Mutating a nanobody against ribonuclease Z

The target is ribonuclease Z from a Flavobacteriales bacterium, possibly a single domain of it: MKIEHSENFVIVKKDTNQLENFIISLETKINNQLRDKNMIIDLLDFSELTSDLLKLFLKLIVICQKSNNSFVIVNNHINLNEVSDEMMVVPTIQEAKDIVEMEIIERELGM

The starting binder is a 113-residue nanobody: EVQLVESGGGVVQPGGSLRLSCVASRIAFSRTFMAWYRQTPGNQRDWLATIKIYGGANYADSVKGRFTVSRDNAKNTVYLQMNSLRPEDTALYYCRDLRGGYWGQGTLVTVSS

Folding the sequences together gives this model.
Amino acid sequence: MKIEHSENFVIVKKDTNQLENFIISLETKINNQLRDKNMIIDLLDFSELTSDLLKLFLKLIVICQKSNNSFVIVNNHINLNEVSDEMMVVPTIQEAKDIVEMEIIERELGM
Amino acid sequence: EVQLVESGGGVVQPGGSLRLSCVASRIAFSRTFMAWYRQTPGNQRDWLATIKIYGGANYADSVKGRFTVSRDNAKNTVYLQMNSLRPEDTALYYCRDLRGGYWGQGTLVTVSS
């Protein structure tokens, strides 16, 4: 996995790892090196993503929610109508950045 | 109860202009980023532009310089000004409330000679 740090978030890109191995590594980092970070998960290179496979991220979403942090998945292959309301999936990195920024403002203002 | 209603779509010739509107009801409009998307048959919805609560905007490269997003918080309305329209801009255009995740029903834009 590749990790890009910014002031308000980190972007974690899935590279050549199988999805389950990626999720195991991501969980380890979220509990350690990336603790309390807003997360953008770049899955743009994963054309076989399905709504069932997205469910594998639910545990990680809960971890981030408990620490009041954003968790946004980026993929442009999945049918957004099939994604549950509990998950934030957007087709572009810029949209993910916009969502994280908005959620930070919401938290700071008590919204 | 939440409603986002797009309007202003229609048929226009290449090089023409249209202004789309999206009127929001039952949301905290001044507290949300609003976005525009478009969709062609058989494809995913493409993000076009986001307008932030303080007035800054981000644009997709495909529309930068031709499209302008704006908002009027007094009217709970977000706008998309579309200039220099091309046939590839033909699509169903949607607005979205990023805070609540709500979508409008869409307004059709057809660019053809």
């Amino acid at each position: 996995m590749k990790i890009e740090h910014s002031e308000n978030f980190v972007i974690v890109k899935k590279d050549t790892n199988q999805l389950e191995n990626f999720i195991i590594s991501l969980e380890t980092k979220i509990n350690n090196q990336l603790r309390d970070k807003n997360m953008i998960i770049d899955l743009l290179d994963f054309s076989e993503l399905t709504s069932d496979l997205l469910k594998l991220f639910l545990k990680l979403i809960v971890i981030c929610q408990k620490s009041n942090n954003s968790f946004v998945i980026v993929n442009n292959h999945i049918n957004l109508n099939e994604v549950s309301d509990e998950m934030m999936v957007v087709p572009t990195i810029q949209e993910a950045k916009d969502i994280v920024e908005m959620e930070i403002i919401e938290r700071e203002l008590g919204m | 109860e939440v409603q986002l209603v797009e309007s202003g779509g229609g048929v226009v010739q290449p090089g023409g202009s249209l202004r789309l509107s999206c009127v929001a009801s039952r949301i905290a409009f001044s507290r949300t980023f609003m976005a525009w998307y478009r969709q062609t048959p058989g494809n995913q919805r493409d993000w076009l532009a986001t307008i932030k609560i303080y007035g800054g905007a981000n644009y997709a490269d495909s529309v930068k310089g031709r499209f302008t997003v704006s908002r009027d918080n007094a009217k709970n309305t977000v706008y998309l000004q579309m200039n220099s329209l091309r046939p590839e801009d033909t699509a169903l255009y949607y607005c979205r409330d990023l805070r609540g995740g709500y979508w409008g029903q869409g307004t059709l834009v057809t660019v053809s000679s």

The site is mainly helical. Acidic target residues (Glu95, Asp98, Glu101, Glu106) lie among hydrophobic ones (Ile99, Met102, Ile105, Leu109), with Pro91, Thr92 and Met111 in flanking loops. Numbering is sequential along each chain and follows no antibody scheme. Nothing here is measured: all structures and binding effects are computed predictions. Each round mutates the baseline, the best design so far.

Round 1. With asparagine in place of both Lys52 and Arg99, predicted binding is weaker. In the baseline, binder Lys52 (CDR2) forms a salt bridge with target Glu101, while binder Arg99 (CDR3) forms one with target Glu106 and lies against Met102. The variant has no reliable pose. Short, neutral asparagine cannot make salt bridges, so either loss could be responsible.

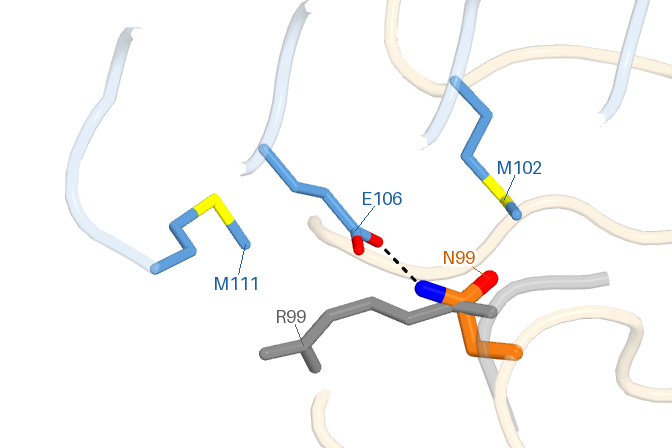
Asparagine in place of binder Arg99 near target Met102, Glu106 and Met111, with the old side chain gray, the new one orange and target residues blue. Throughout, dashed lines are the polar contacts of just the one model drawn; a bond that most other predictions lack is treated as absent in the text.

Round 2. Next comes tyrosine in place of Arg99, and predicted affinity worsens. No dependable complex emerges. A ring could in principle cover target Met102, but it offers Glu106 no positive charge, which suggests that bulk alone is insufficient.

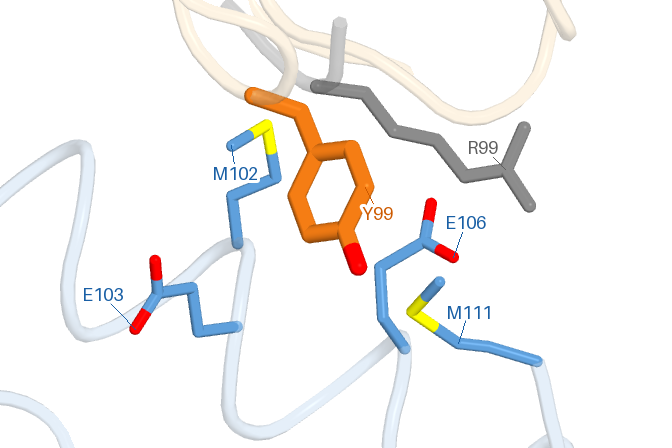
Tyrosine in place of binder Arg99, with target Met102, Glu103, Glu106 and Met111.

Round 3. As long as it carries tryptophan in place of Phe33, the binder is expected to underperform the baseline. This CDR1 phenylalanine rests against target Asp98, Glu101, Met102 and Ile105. The variant's placement is uncertain, perhaps because the larger indole does not fit among them.

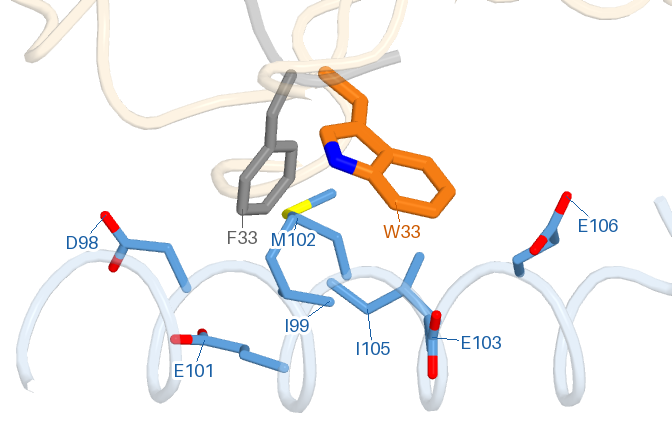
Tryptophan in place of binder Phe33, with target Asp98, Ile99, Glu101, Met102, Glu103, Ile105 and Glu106.

Round 4. Consider tryptophan in place of Asn58 and aspartate in place of Arg99. Computed affinity is lowered. Binder Asn58 (CDR2) touches target Gln94 and hydrogen-bonds to Asp98 in the baseline, whereas the variant finds no convincing pose. Crowding at binder position 58 and repulsion between the new aspartate and target Glu106 are both plausible.

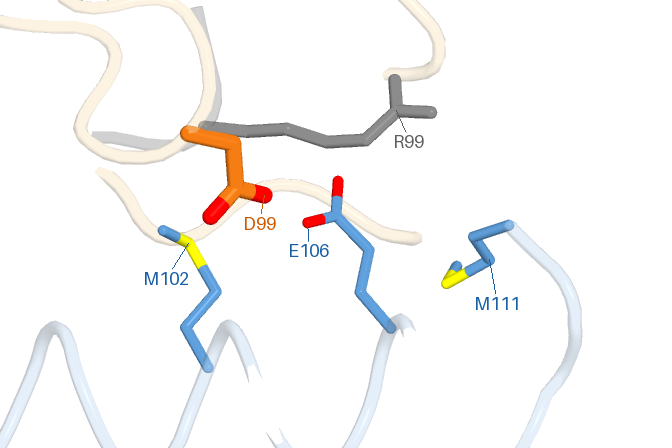
Aspartate in place of binder Arg99, laid onto the earlier pose beside target Met102, Glu106 and Met111.

Round 5. With lysine in place of Arg31 and glutamine in place of Asn58, the binder may well bind less avidly, by prediction. Binder Arg31 (CDR1) normally leans on target Met111. Both mutations are conservative, yet the complex cannot be placed with confidence. Glutamine's extra carbon might misalign the hydrogen bond to target Asp98.

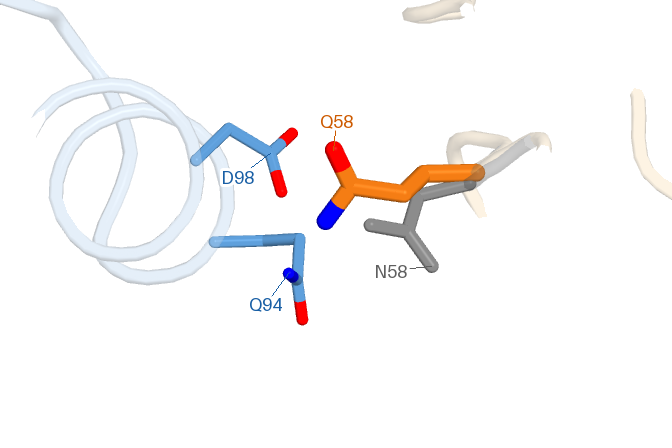
Glutamine in place of binder Asn58, overlaid on the earlier pose with target Gln94 and Asp98.

Round 6. After valine goes in place of Arg31 and glutamine in place of Asn58, modelled binding is weaker. Again the pose is unresolved. Valine may be too short to reach target Met111. The glutamine shared with round 5 is also suspect, but both variants remove binder Arg31 too.

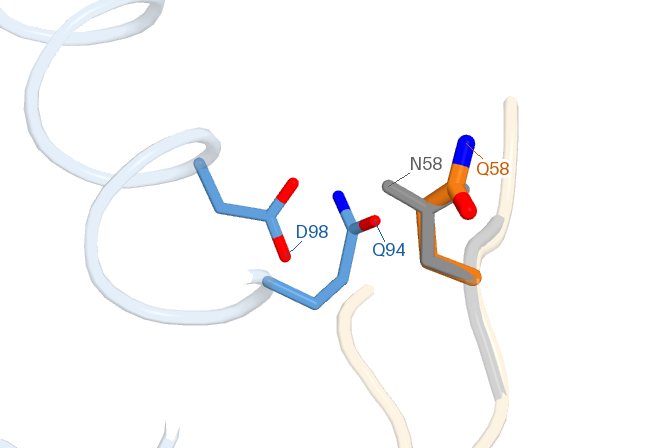
Glutamine in place of binder Asn58 in this variant, set on the earlier pose near target Gln94 and Asp98.

Round 7. This round has aspartate in place of Thr32 and lysine in place of Arg99. Predicted affinity improves greatly. Binder Thr32 (CDR1) only grazes target Met102, and the aspartate makes no lasting contact. Binder Lys99 lies against target Met102, Glu106 and now Met111, though without arginine's salt bridge. Contact with target Asp98 passes from binder Phe33 to Leu98. Lysine's flexible, positively tipped chain plausibly suits this mixed hydrophobic and acidic patch, but neither mutation is tested alone. Both enter the baseline.

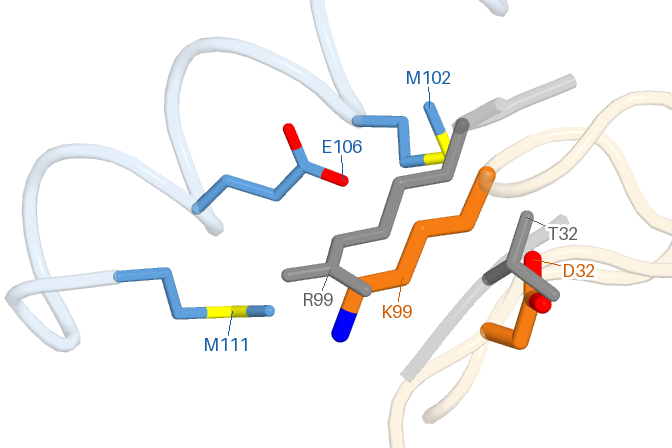
Lysine in place of binder Arg99 and aspartate in place of Thr32, with target Met102, Glu106 and Met111.

Round 8. Given tyrosine in place of Phe33, the binder is expected to fall far short of the baseline. The phenylalanine sits against target Glu101, Met102 and Ile105, and adding just a hydroxyl leaves no trustworthy pose. The spot may lack room or a hydrogen-bonding partner for it.

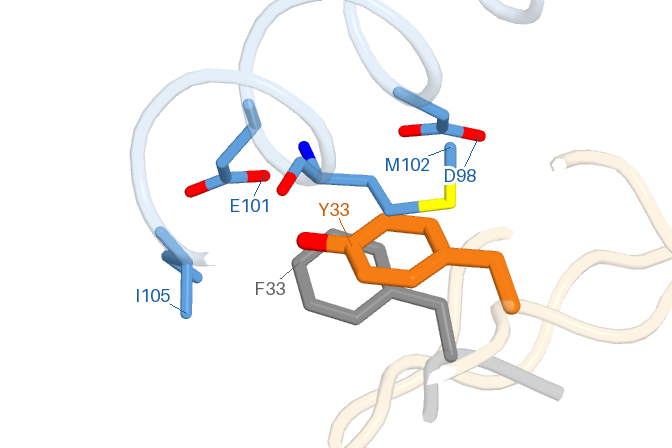
Tyrosine in place of binder Phe33, with target Asp98, Glu101, Met102 and Ile105.

Round 9. Consider serine in place of Asp32 and tryptophan in place of Phe33. Predicted affinity is sharply lowered, and no settled complex appears. Binder Asp32 has no steady contact to lose, so round 3 points toward the tryptophan, though serine could affect the loop.

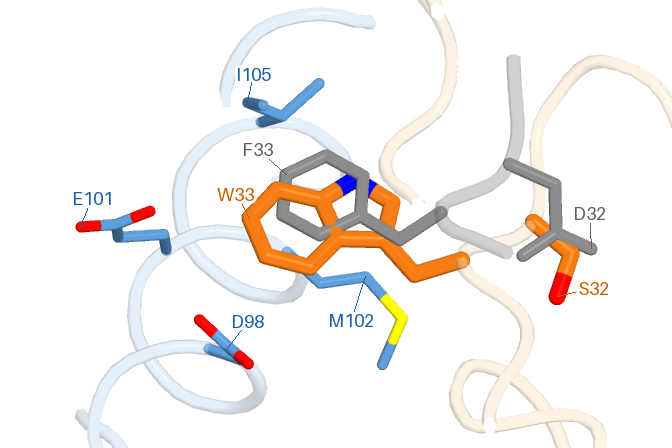
Tryptophan in place of binder Phe33 and serine in place of Asp32, with target Asp98, Glu101, Met102 and Ile105.

Round 10. With aspartate in place of Arg31 and tyrosine in place of Phe33, the model suggests much less avid binding. It cannot position the binder reliably. Tyrosine alone does similar damage in round 8, so the cost of exchanging the arginine on target Met111 for an acid is unknown.

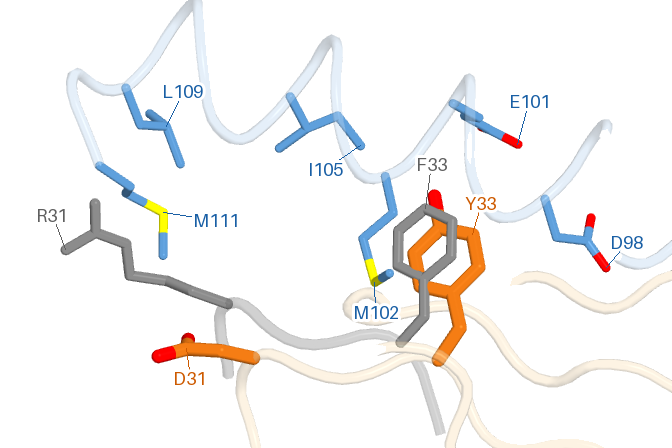
Tyrosine in place of binder Phe33 and aspartate in place of Arg31, with target Asp98, Glu101, Met102, Ile105, Leu109 and Met111.

Round 11. With aspartate in place of Asn58, predicted binding is stronger. Locally this is puzzling: contact with target Gln94 and a hydrogen bond to target Asp98 give way to two negative charges close together. Elsewhere, binder Tyr37 gains packing and a hydrogen bond with target Thr92, and binder Phe33 regains target Asp98. Binder Trp47, Ile53 and Lys99 lose packing against target Glu95, Ile105 and Glu106, respectively. A small shift in seating may outweigh the repulsion. The aspartate is carried forward.

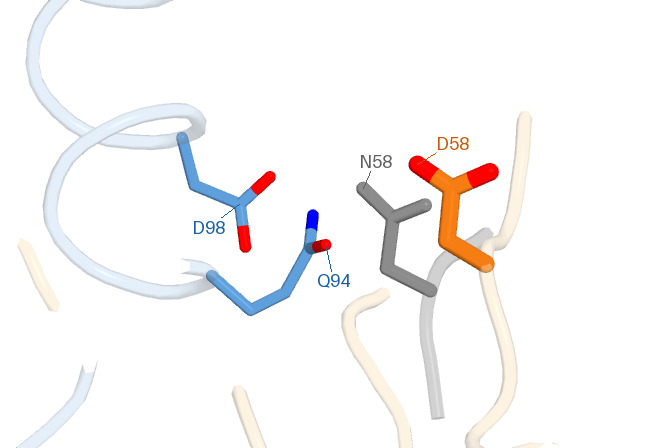
Aspartate in place of binder Asn58, with target Gln94 and Asp98.

Round 12. Next come asparagine in place of Asp58 and phenylalanine in place of Leu98. Computed affinity worsens greatly. Binder Leu98 (CDR3) nestles against target Glu95, Asp98 and Ile99 in the baseline, but the variant has no credible pose. Reversing round 11 presumably costs something. Since earlier baselines dock with asparagine, the rigid ring probably adds to the loss.

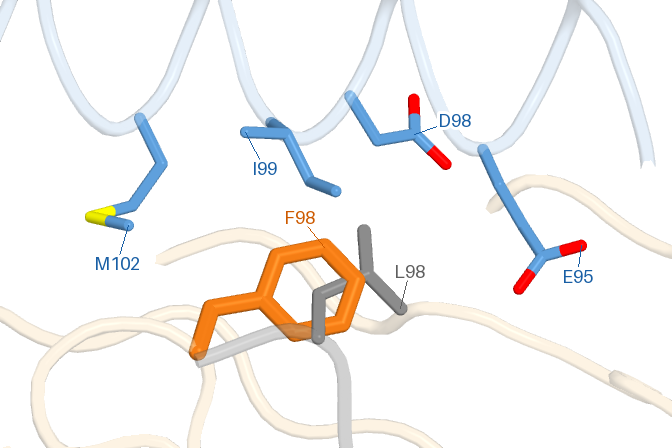
Phenylalanine in place of binder Leu98, with target Glu95, Asp98, Ile99 and Met102.

Round 13. Carrying tryptophan in place of Phe33 and arginine in place of Gly55, the binder is expected to trail the baseline by far. It docks differently. The tryptophan keeps target Met102 but trades Asp98, Glu101 and Ile105 for Glu103 and Glu106. Binder position 55 (CDR2), previously without a steady partner, meets target Met88. Either mutation could drive the move, although it fits the idea that indole is too large for the original spot.

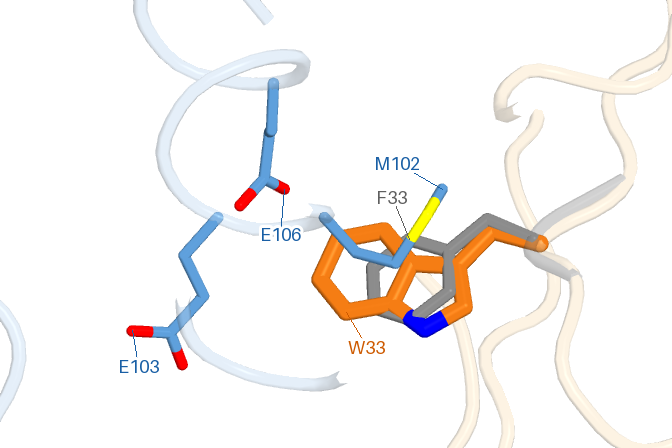
Tryptophan in place of binder Phe33, with the old binder laid onto the new pose near target Met102, Glu103 and Glu106.

Round 14. Consider threonine in place of Asp32 and phenylalanine in place of Tyr54. Predicted affinity is raised. Binder position 32 brushes target Met102 both before and after. Binder Tyr54 (CDR2) only skims target Ile105 and Leu109, whereas phenylalanine settles against Leu109. A ring without a hydroxyl plausibly suits that hydrophobic edge, though the two effects cannot be separated. Both mutations join the baseline, restoring the original threonine.

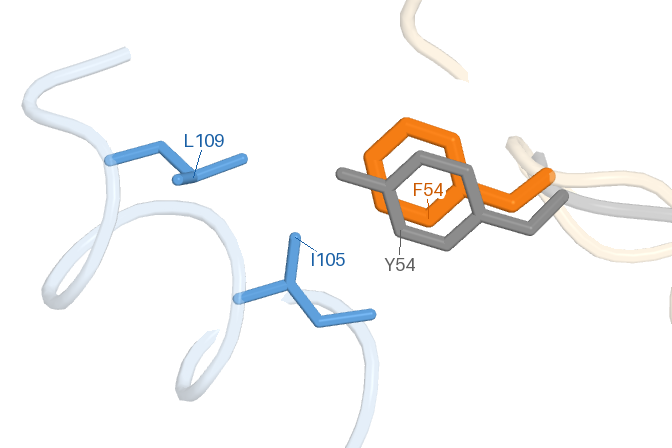
Phenylalanine in place of binder Tyr54, with target Ile105 and Leu109.

Round 15. With methionine in place of Leu98, the binder may well bind far less avidly, according to the model. The side chain leaves target Glu95, Asp98 and Ile99 for Met102. Binder Tyr37 loses target Pro91 and Thr92, hydrogen bond included. Binder Trp47 gains target Glu95, and binder Asp58 touches and hydrogen-bonds to target Gln94, evidently without compensating. Leucine's branched shape may seat the binder so that Tyr37 reaches the target loop.

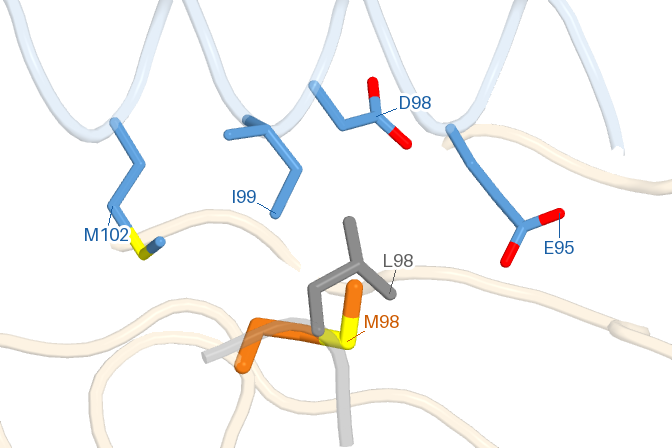
Methionine in place of binder Leu98, with target Glu95, Asp98, Ile99 and Met102.

Round 16. With tyrosine in place of Phe54 and serine in place of Lys99, predicted binding is much weaker. In the baseline, binder Phe54 contacts target Leu109, while binder Lys99 covers target Met102 and now forms a salt bridge with Glu106. The variant's pose is indeterminate. Earlier baselines tolerate the tyrosine, making short, uncharged serine the likelier main cause.

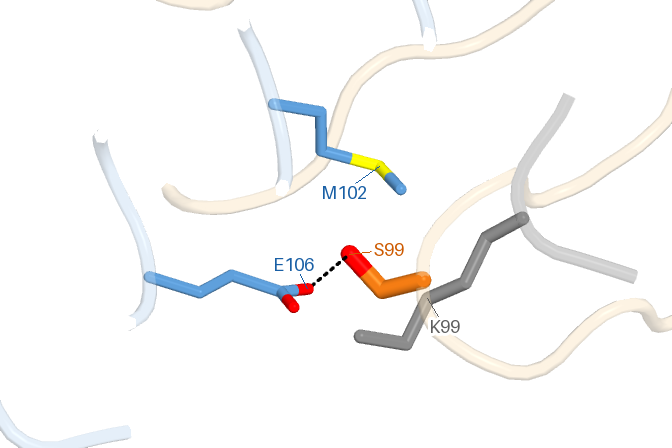
Serine in place of binder Lys99, with target Met102 and Glu106.

The best design overall comes from round 14: EVQLVESGGGVVQPGGSLRLSCVASRIAFSRTFMAWYRQTPGNQRDWLATIKIFGGADYADSVKGRFTVSRDNAKNTVYLQMNSLRPEDTALYYCRDLKGGYWGQGTLVTVSS

It differs from the start by Phe54, Asp58 and Lys99, is predicted to bind far better, and has a confidently modelled interface.

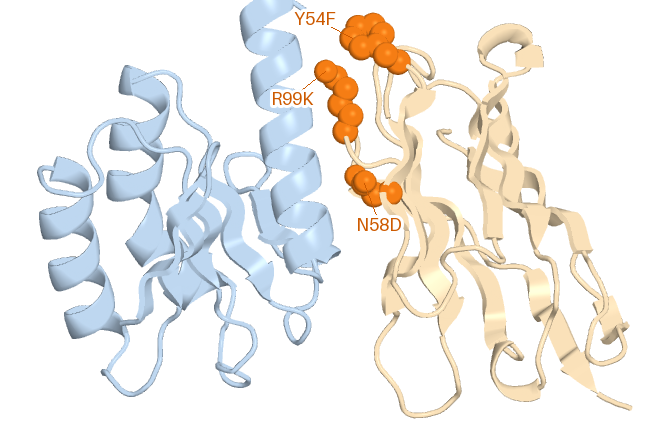
The whole final complex, with the target pale blue, the binder pale orange and side chains that differ from the start as orange spheres.

The predictions favor closely fitting hydrophobic side chains: binder Phe33 against target Met102 and Ile105, binder Leu98 against target Ile99 and its acidic neighbors, and probably binder Phe54 against target Leu109. Around these they favor long, positive side chains, with binder Lys52, Arg96 and Lys99 pairing with target Glu101, Glu95 and Glu106, although Arg96 is never varied and Lys52 never alone.

Binder Asp58 is preferred to asparagine despite nearby target Asp98, possibly through better seating of framework Tyr37, which hydrogen-bonds to target Thr92 and Glu95. Binder Arg31 on target Met111, Trp47 on target Gln94 and Thr50 on target Asp98 add support. In the binder, the predictions argue against tyrosine or tryptophan at 33, methionine and probably phenylalanine at 98, and neutral or acidic residues at 99.